# Designing a nanobody against a DUF2493 domain-containing protein

The target, a DUF2493 domain-containing protein: MRILICAGRHYADTKKSRQVLDAYHRLRPVQVLIHGGNQFLGSDIEEWAREIGIDVVRYPPNWQRHGKQAERQRNHFMLTDSHPDVVIALPGGDDTSELVCQARASGISVLTVEN

The starting nanobody, numbered sequentially along its chain: EVQLVESGGGLVQPGGSLRLSCAASGFTISEYYTSWVRQAPGKGLEWIGTIKQSGGTYYNPSLKSLVTISRDNSKNTLYLQMNSLRAEDTATYYCAASLFNIPEDDFDLYFYWGQGTTVTVSS

Structure prediction before any mutation:
């Protein structure tokens, strides 16, 4: 499975995020972890992937080029370029909701997680 | 030693009501999406409804007027209230838990399942 994980910038529950990732990987083995790279959890979820030999792909926003539109442009490119099988959405704000909306509009499965 | 144990099934007359219980042990049910799912004889699994970690509920639209899901966190127990029961409600009723808000037909994403309790609706 190619999984895209997103969360709000301030979502900090590393215990919950690892619990979610471990549970998904057990049910459906993961080969690739995709993320935006601008969340608080970014380093911890990459450490999780490294510990079990999962490949990591990052899609950081280009604030210098796109300014206010950087995250929206990144989300669009990330979804079209990374070919995720599923989006796993941890709690987040408008930026997480926008990504989920785009994923569903593109026919990509979304699993949401409540805190 | 995680367990989900359903109880309260049995024989009930058409038009009757029944309350099923699901006692959880080895985990805290308020930390999971917890759901009721049923299987009529010779049929596939049918999702009934889910209660979120926050306590919000959502239901299969075809069953929404007939069922109510509730949770007692102090007893670590999930409940299903069923009203106006019909012969077609005869099934084995399961409780199940997941960390994900699962699409209604993706049953292999449930982490924990109960053994089920049988409800028979007959005259």
């Amino acid at each position: 499975m190619r999984i895209l994980i997103c969360a709000g910038r301030h979502y900090a529950d590393t215990k919950k995020s690892r619990q979610v990732l471990d549970a998904y990987h057990r049910l459906r083995p993961v080969q690739v972890l995709i993320h935006g790279g601008n969340q608080f959890l970014g380093s911890d979820i990459e450490e999780w992937a490294r510990e079990i030999g999962i490949d990591v792909v990052r899609y950081p926003p280009n604030w210098q080029r796109h300014g206010k539109q950087a995250e929206r442009q990144r989300n669009h490119f990330m979804l079209t370029d990374s070919h995720p099988d599923v989006v796993i959405a941890l709690p987040g704000g408008d930026d997480t909701s926008e990504l989920v909306c785009q994923a569903r509009a593109s026919g990509i499965s979304v699993l949401t997680v409540e805190n | 030693e995680v367990q989900l144990v359903e109880s309260g099934g049995g024989l009930v007359q058409p038009g009757g009501s029944l309350r099923l219980s699901c006692a959880a042990s080895g985990f805290t049910i308020s930390e999971y999406y917890t759901s009721w799912v049923r299987q009529a004889p010779g049929k596939g699994l049918e999702w009934i409804g889910t209660i979120k970690q926050s306590g919000g509920t959502y239901y299969n639209p075809s069953l929404k007027s007939l069922v109510t899901i509730s949770r007692d966190n102090s007893k670590n127990t999930l409940y299903l209230q069923m009203n106006s029961l019909r012969a077609e409600d005869t099934a084995t009723y399961y409780c199940a838990a997941s960390l994900f808000n699962i699409p209604e037909d993706d049953f292999d994403l449930y982490f924990y399942w109960g053994q089920g309790t049988t409800v028979t609706v007959s005259s």

Every structure and binding effect described here is computed, and none has been measured.

## Trial 1

Problem: With the starting nanobody as the template, the best design so far, what does p.Leu109Glu in CDR3 do?

Solution: The predicted effect is strongly negative, so the template stays. Binder Leu109 rests against target Tyr24, Arg28 and Leu111, whereas the glutamate variant cannot be placed reliably. A charge is probably costly on this largely nonpolar patch, even with an arginine nearby.

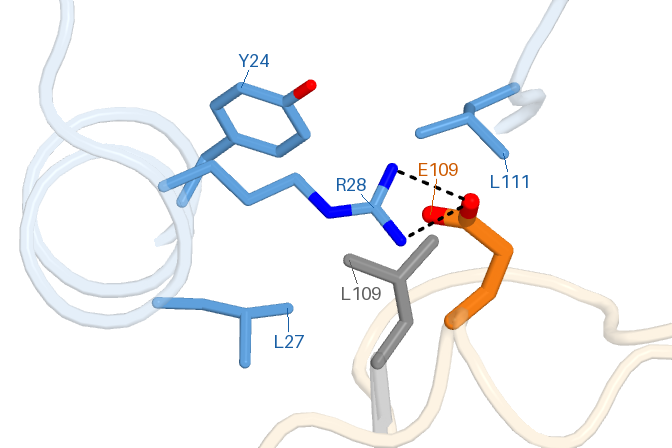
Binder p.Leu109Glu, with the old side chain in gray, the new one in orange, and target Tyr24, Leu27, Arg28 and Leu111 in blue. Throughout, dashed lines are the polar contacts of just the one model drawn; the text follows the consensus of the predictions, so the two can differ.

## Trial 2

Problem: How does p.Leu109Trp fare at the same position?

Solution: This variant is expected to be a weaker binder and is dropped. Again, no dependable binding geometry emerges. Tryptophan is hydrophobic, but its double ring may fit poorly where leucine meets target Tyr24, Arg28 and Leu111.

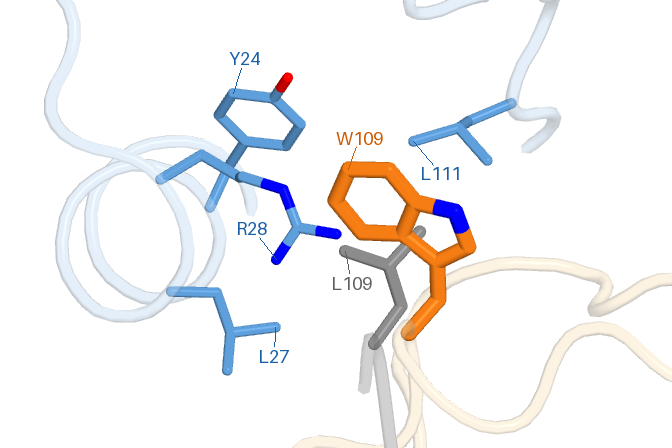
Binder p.Leu109Trp beside target Tyr24, Leu27, Arg28 and Leu111.

## Trial 3

Problem: What follows from p.Pro103Val in CDR3?

Solution: The replacement is predicted to be harmless but brings no gain, and the template is unchanged. Binder Pro103 leans on target Leu111, while valine finds no lasting partner. Binder Lys52 also stops packing against target Glu114. Neither contact appears essential.

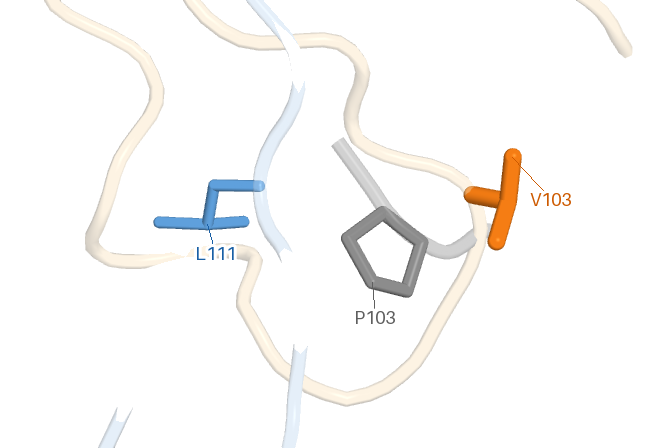
Binder p.Pro103Val with target Leu111.

## Trial 4

Problem: What about a smaller side chain there, p.Pro103Ala?

Solution: The predicted effect is neutral, and proline stays. Alanine also gives up the contact with target Leu111, while binder Asp106 gains packing against target Arg28. The loop does not seem to depend on proline's rigid ring.

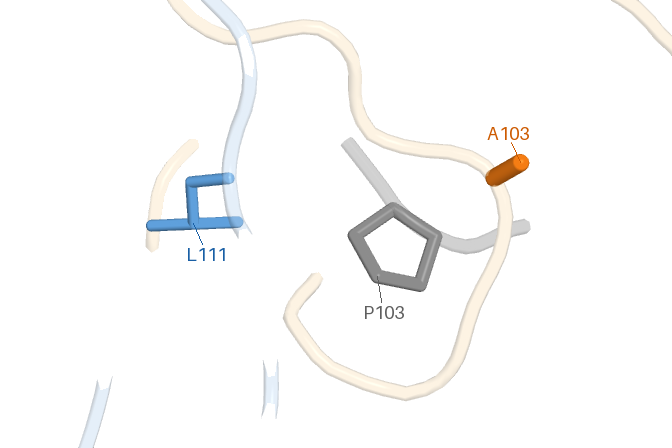
Binder p.Pro103Ala with target Leu111.

## Trial 5

Problem: How does p.Gln53Pro + p.Asp106Arg + p.Leu109Tyr, spanning CDR2 and CDR3, compare with the template?

Solution: It is expected to bind about as well and is not adopted. Binder Tyr109 keeps leucine's partners, adds target Leu27 and hydrogen bonds to target Arg28. Binder Arg106, however, puts a like charge near that arginine in place of a salt bridge. Binder Pro53 loses glutamine's faint contact with target Glu114 and Asn115, while binder Asn101 gains a hydrogen bond to that glutamate. Gains and losses may cancel.

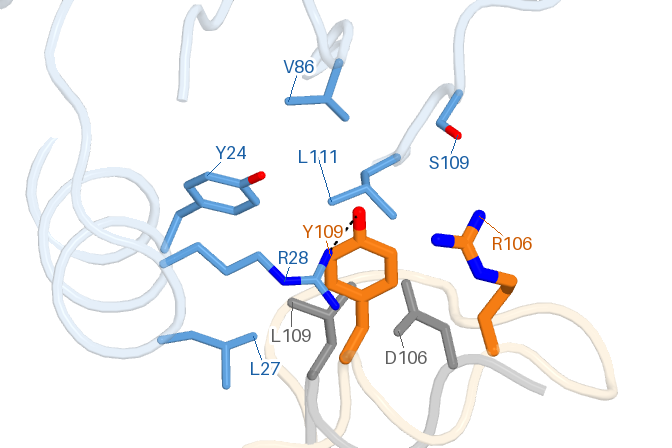
Binder p.Asp106Arg + p.Leu109Tyr near target Tyr24, Leu27, Arg28 and Leu111.

## Trial 6

Problem: What happens with p.Tyr32Gln + p.Tyr33His + p.Lys52Tyr in CDR1 and CDR2?

Solution: The set is predicted to be very harmful and is discarded. In the template, Tyr32 grazes target Gln19, Tyr33 hydrogen bonds to the backbone of target Glu114, and both Tyr33 and Lys52 lie against that glutamate. The variant has no trustworthy modelled position. Disturbing the hold on target Glu114 is a plausible cause, but no single replacement can be blamed.

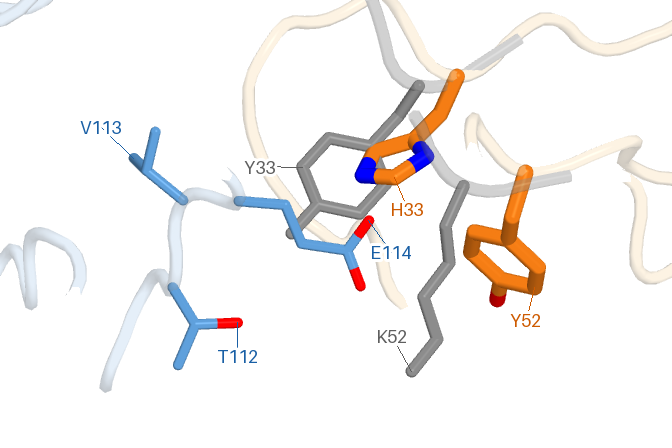
Binder p.Tyr33His + p.Lys52Tyr beside target Thr112, Val113 and Glu114.

## Trial 7

Problem: What does a longer side chain, p.Pro103Leu, do in CDR3?

Solution: Predicted binding hardly changes, and the template stands. Leucine does not keep proline's contact with target Leu111, and binder Tyr33 loses its packing against target Glu114. Together with valine and alanine, this suggests a tolerant position that contributes little.

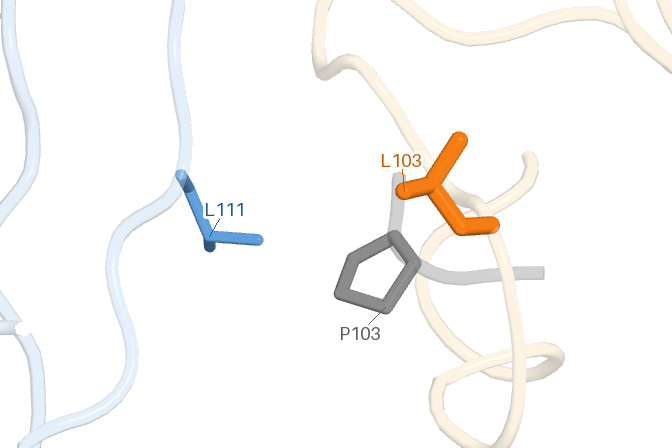
Binder p.Pro103Leu with target Leu111.

## Trial 8

Problem: What is the effect of p.Phe111Leu, late in CDR3?

Solution: It is predicted to stabilize the complex and enters the template. Binder Phe111 touches Ala23 and Leu27 on the target helix; leucine keeps both and adds target Arg26. Hydrogen bonds also appear from binder Tyr32 to target Gln19 and from the backbone of binder Ser54 to target Glu114. The smaller, branched side chain may sit more comfortably against the helix than a flat ring.

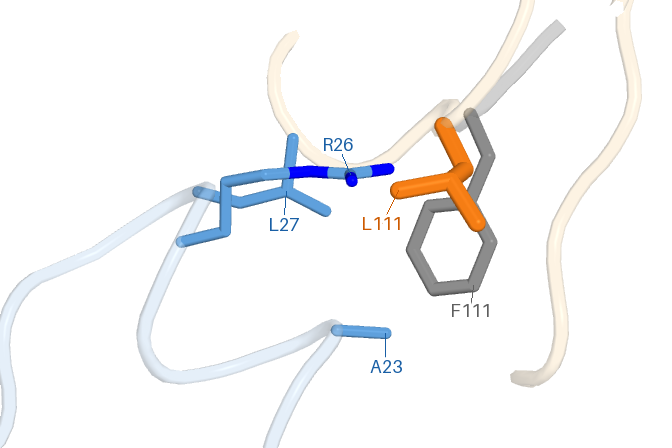
Binder p.Phe111Leu against target Ala23, Arg26 and Leu27.

## Trial 9

Problem: How does p.Gln53Thr + p.Asn101Asp + p.Asp106Pro + p.Leu111Phe, in CDR2 and CDR3, turn out?

Solution: The predicted effect is negative, so none is kept. Binder Thr53 gains hydrogen bonds to target Glu114, but binder Asp101 retains only the backbone pairing with target Thr112, losing asparagine's other hydrogen bond and packing. Binder Pro106 touches target Arg28 without the former salt bridge, and binder Phe111 loses target Arg26. Undoing trial 8 probably contributes, though the other replacements may matter too.

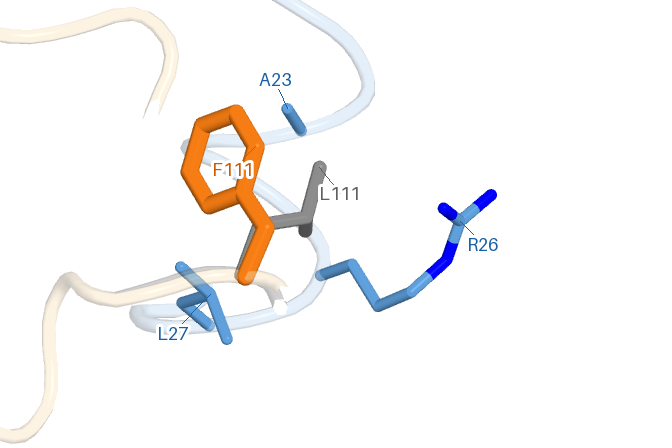
Binder p.Leu111Phe against target Ala23, Arg26 and Leu27.

## Trial 10

Problem: What comes of enlarging a CDR3 ring with p.Phe100Trp?

Solution: The variant is expected to be a stronger binder and becomes the template. Binder Phe100 lies between helix and strands, against target Val20, Tyr24, Ile88, Leu111 and Val113. Tryptophan trades target Ile88 and Val113 for Ala23 and Leu27. Its broader ring covers more of the helix, which apparently outweighs the lost hydrogen bond between binder Ser54 and target Glu114.

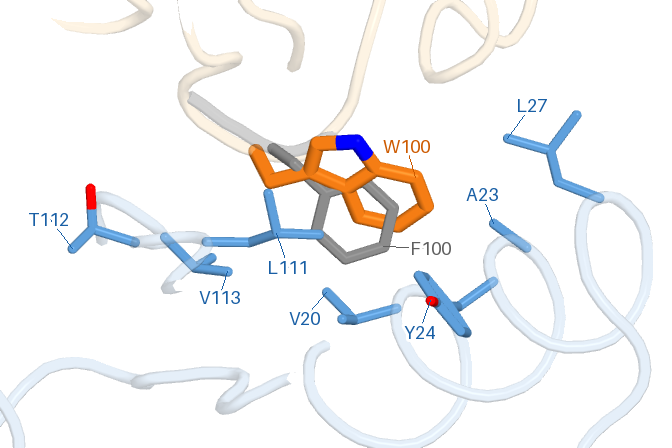
Binder p.Phe100Trp among target Val20, Ala23, Tyr24, Leu27, Leu111 and Val113.

## Trial 11

Problem: How does the same site respond to p.Trp100Val?

Solution: Valine is predicted to destabilize the complex severely, and tryptophan stays. It reaches only target Leu111 and Val113 on the strand, giving up all of tryptophan's helix contacts. Binder Leu111 also loses target Leu27, and binder Tyr32 its bond to target Gln19, although binder Asn101 gains packing against target Thr112. Valine seems too short to span this hydrophobic site.

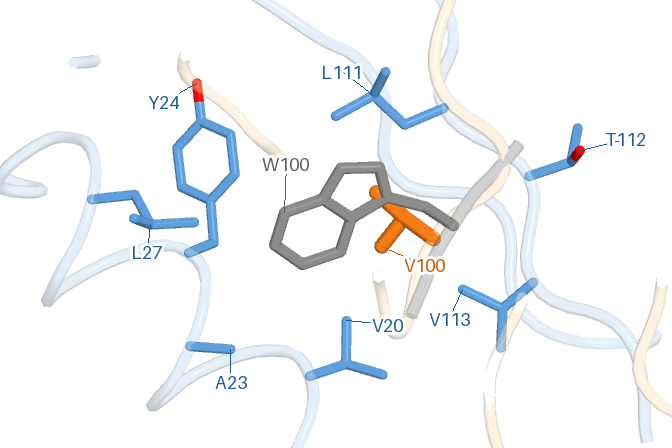
Binder p.Trp100Val among target Val20, Ala23, Tyr24, Leu27, Leu111 and Val113.

## Trial 12

Problem: What does p.Gln53Pro in CDR2 do on its own?

Solution: It is predicted to be harmless, with no advantage, and is not carried forward. Proline, like glutamine, only brushes target Glu114. Binder Ser54 regains its backbone hydrogen bond to that residue, so an added bond need not mean better predicted binding.

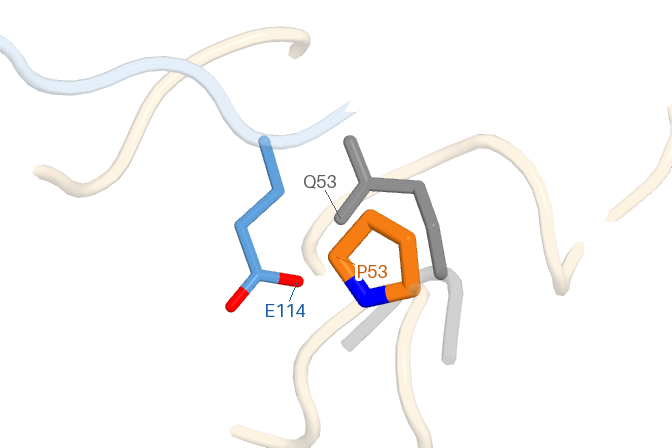
Binder p.Gln53Pro beside target Glu114.

## Trial 13

Problem: What results from p.Asp105Gly + p.Asp106Glu + p.Leu109Tyr, all in CDR3?

Solution: The combination is predicted to be helpful, and all three join the template. Binder Leu109 here touches target Arg28 and Leu111; tyrosine adds target Tyr24, Val86 and Ser109 and hydrogen bonds to the arginine. Binder Glu106 exchanges aspartate's salt bridge with target Arg28 for a hydrogen bond to target Ser109. Binder position 105 has no persistent partner either way.

Elsewhere, binder Asn101 gains a hydrogen bond to target Thr112, while binder Tyr32 loses its bond to target Gln19 and binder Lys52 its packing against target Glu114. Tyrosine's wider coverage is a plausible contributor, but it is not tested alone, and its combination in trial 5 is neutral.

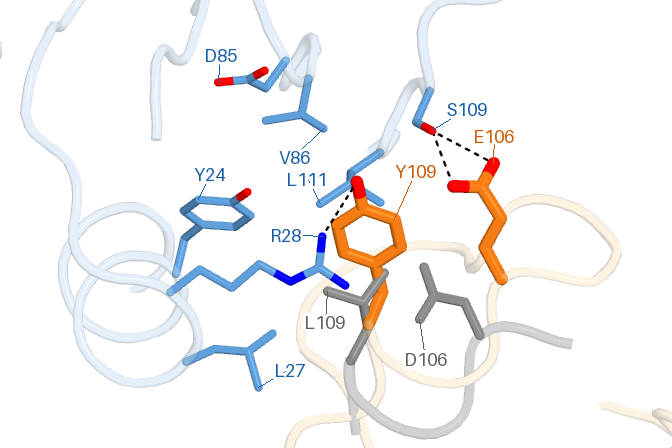
Binder p.Asp106Glu + p.Leu109Tyr near target Tyr24, Arg28, Val86, Ser109 and Leu111.

## Trial 14

Problem: How does the template respond to p.Lys52Ser + p.Gln53Pro + p.Tyr58Asp + p.Asp108Gly, in CDR2 and CDR3?

Solution: The predicted effect is positive, making this the new template. Target Glu114 loses its salt bridge with binder Lys52 but gains hydrogen bonds from binder Ser52 and Ser54 and packing from Pro53. Binder Gly108 gives up aspartate's salt bridge and only skims target Leu27 and Arg28, while binder position 58 remains without a steady partner.

Binder Pro103 also shifts from target Leu111 to Val110, and binder Asn101 loses its extra bond to target Thr112. A close set of hydrogen bonds around the glutamate may be worth more than the salt bridges, though the credit belongs to the replacements as a group.

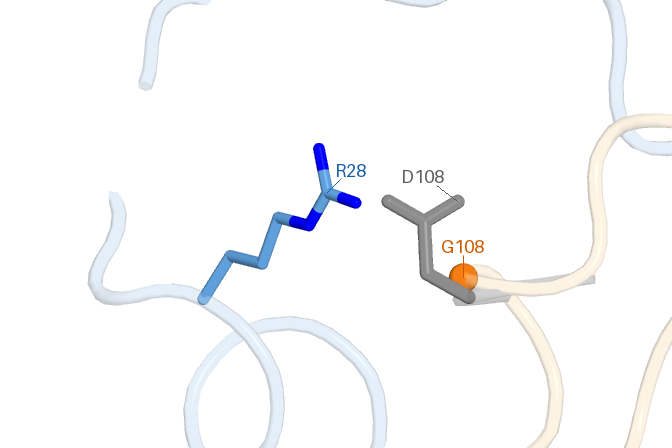
Binder p.Asp108Gly beside target Arg28.

## Trial 15

Problem: What does p.Trp100Leu do in CDR3?

Solution: A much weaker binder is expected, so the template keeps tryptophan. Leucine holds on to target Val20 and Leu111 but misses Ala23 and Tyr24. Binder Tyr109 also loses target Ser109, while binder Pro103 regains target Leu111. As with valine, hydrophobic character seems insufficient without a broad ring.

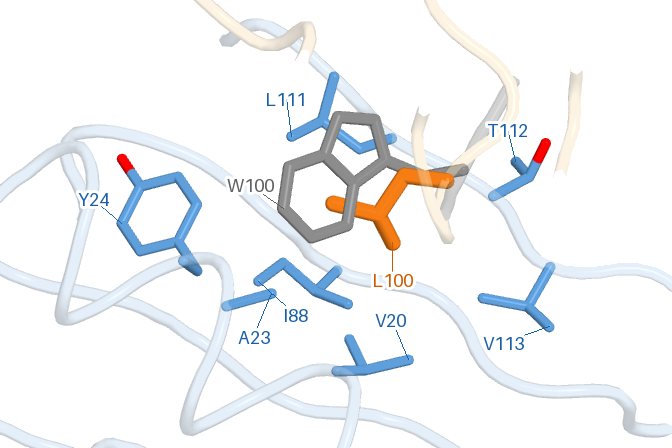
Binder p.Trp100Leu among target Val20, Ala23, Tyr24 and Leu111.

## Trial 16

Problem: What is the outcome of p.Tyr33His + p.Trp100Tyr + p.Asn101His, in CDR1 and CDR3?

Solution: Together they are predicted to be very harmful and are rejected. Binder His33 touches target Glu114 but lacks tyrosine's bond to its backbone. Binder Tyr100 swaps target Ala23 for Val113 and hydrogen bonds to the backbone of target Val20 and Tyr24. Binder His101 preserves the backbone pairing with target Thr112.

Binder Leu111 gains target Arg26, but binder Ser52 and Glu106 lose their hydrogen bonds, and Pro103 its contact with target Val110. These losses, or a hydroxyl in a hydrophobic site, could explain the result; the trial cannot separate them.

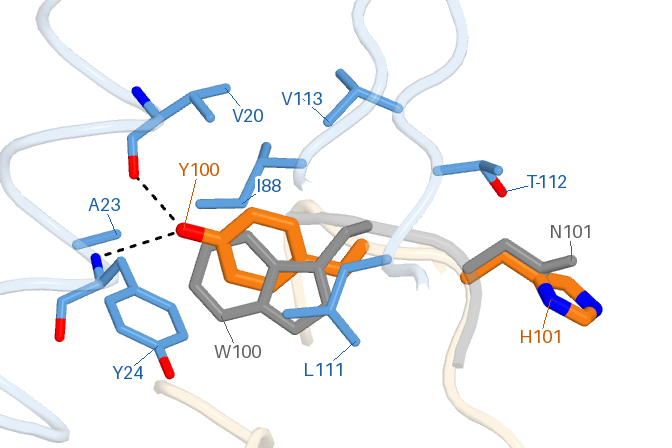
Binder p.Trp100Tyr + p.Asn101His near target Val20, Tyr24, Leu111, Thr112 and Val113.

## Trial 17

Problem: What happens when p.Tyr33Asn + p.Ser52Ala + p.Glu106His + p.Tyr109Thr alters all three CDRs?

Solution: The set is predicted to destabilize the complex greatly, and the template stays. Binder Asn33 and Ala52 lose the hydrogen bonds to target Glu114, and the neighbouring Pro53 packing and Ser54 bonds go too. Of tyrosine's partners, binder Thr109 retains only target Leu111, while binder His106 still bonds to target Ser109. Binder Asn101 regains a bond to target Thr112, and binder Pro103 a contact with target Leu111. These gains seem too small to offset losses on two separate patches.

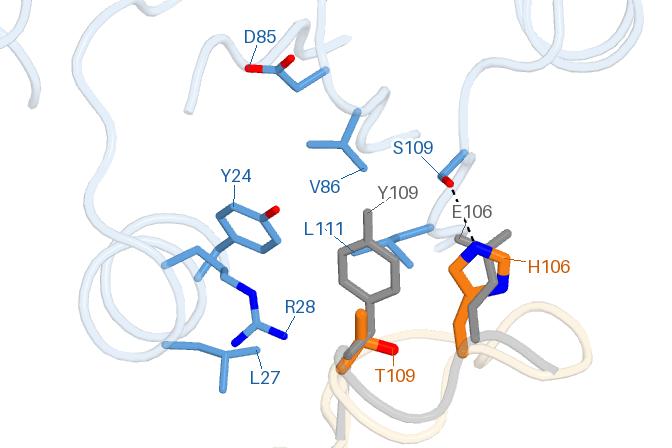
Binder p.Glu106His + p.Tyr109Thr near target Tyr24, Arg28, Val86, Ser109 and Leu111.

## The final design

The overall best is the template from trial 14, expected to be a far stronger binder than the starting nanobody. It carries p.Lys52Ser + p.Gln53Pro + p.Tyr58Asp + p.Phe100Trp + p.Asp105Gly + p.Asp106Glu + p.Asp108Gly + p.Leu109Tyr + p.Phe111Leu.

Its sequence: EVQLVESGGGLVQPGGSLRLSCAASGFTISEYYTSWVRQAPGKGLEWIGTISPSGGTDYNPSLKSLVTISRDNSKNTLYLQMNSLRAEDTATYYCAASLWNIPEGEFGYYLYWGQGTTVTVSS

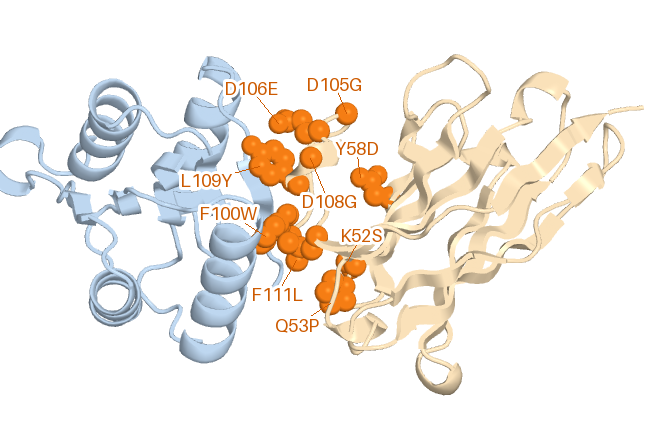
The whole final complex, with the target in pale blue, the binder in pale orange and the side chains that differ from the start as orange spheres.

## What this target wants from a binder

The predictions favor a CDR3 that covers the hydrophobic surface between the target's helix (Val20, Ala23, Tyr24, Leu27) and its strand around Leu111. Binder position 100 gives the clearest lesson: tryptophan is preferred to phenylalanine, and strongly preferred to leucine or valine. At binder position 111, leucine is favored over phenylalanine. Binder position 109 suits leucine or, in combination with other replacements, tyrosine.

Around this core, the favored design makes polar contacts. Binder Asn101 pairs backbone to backbone with target Thr112, binder Glu106 bonds to target Ser109, and binder Tyr33, Ser52, Pro53 and Ser54 gather around target Glu114. Salt bridges to target Arg28 appear dispensable, and binder position 103 tolerates several nonpolar side chains.

The predictions argue against an aliphatic side chain at binder position 100 and against glutamate or tryptophan at binder position 109. They also favor keeping binder Tyr33: every set that replaces it is predicted to be very harmful, although it is never changed alone.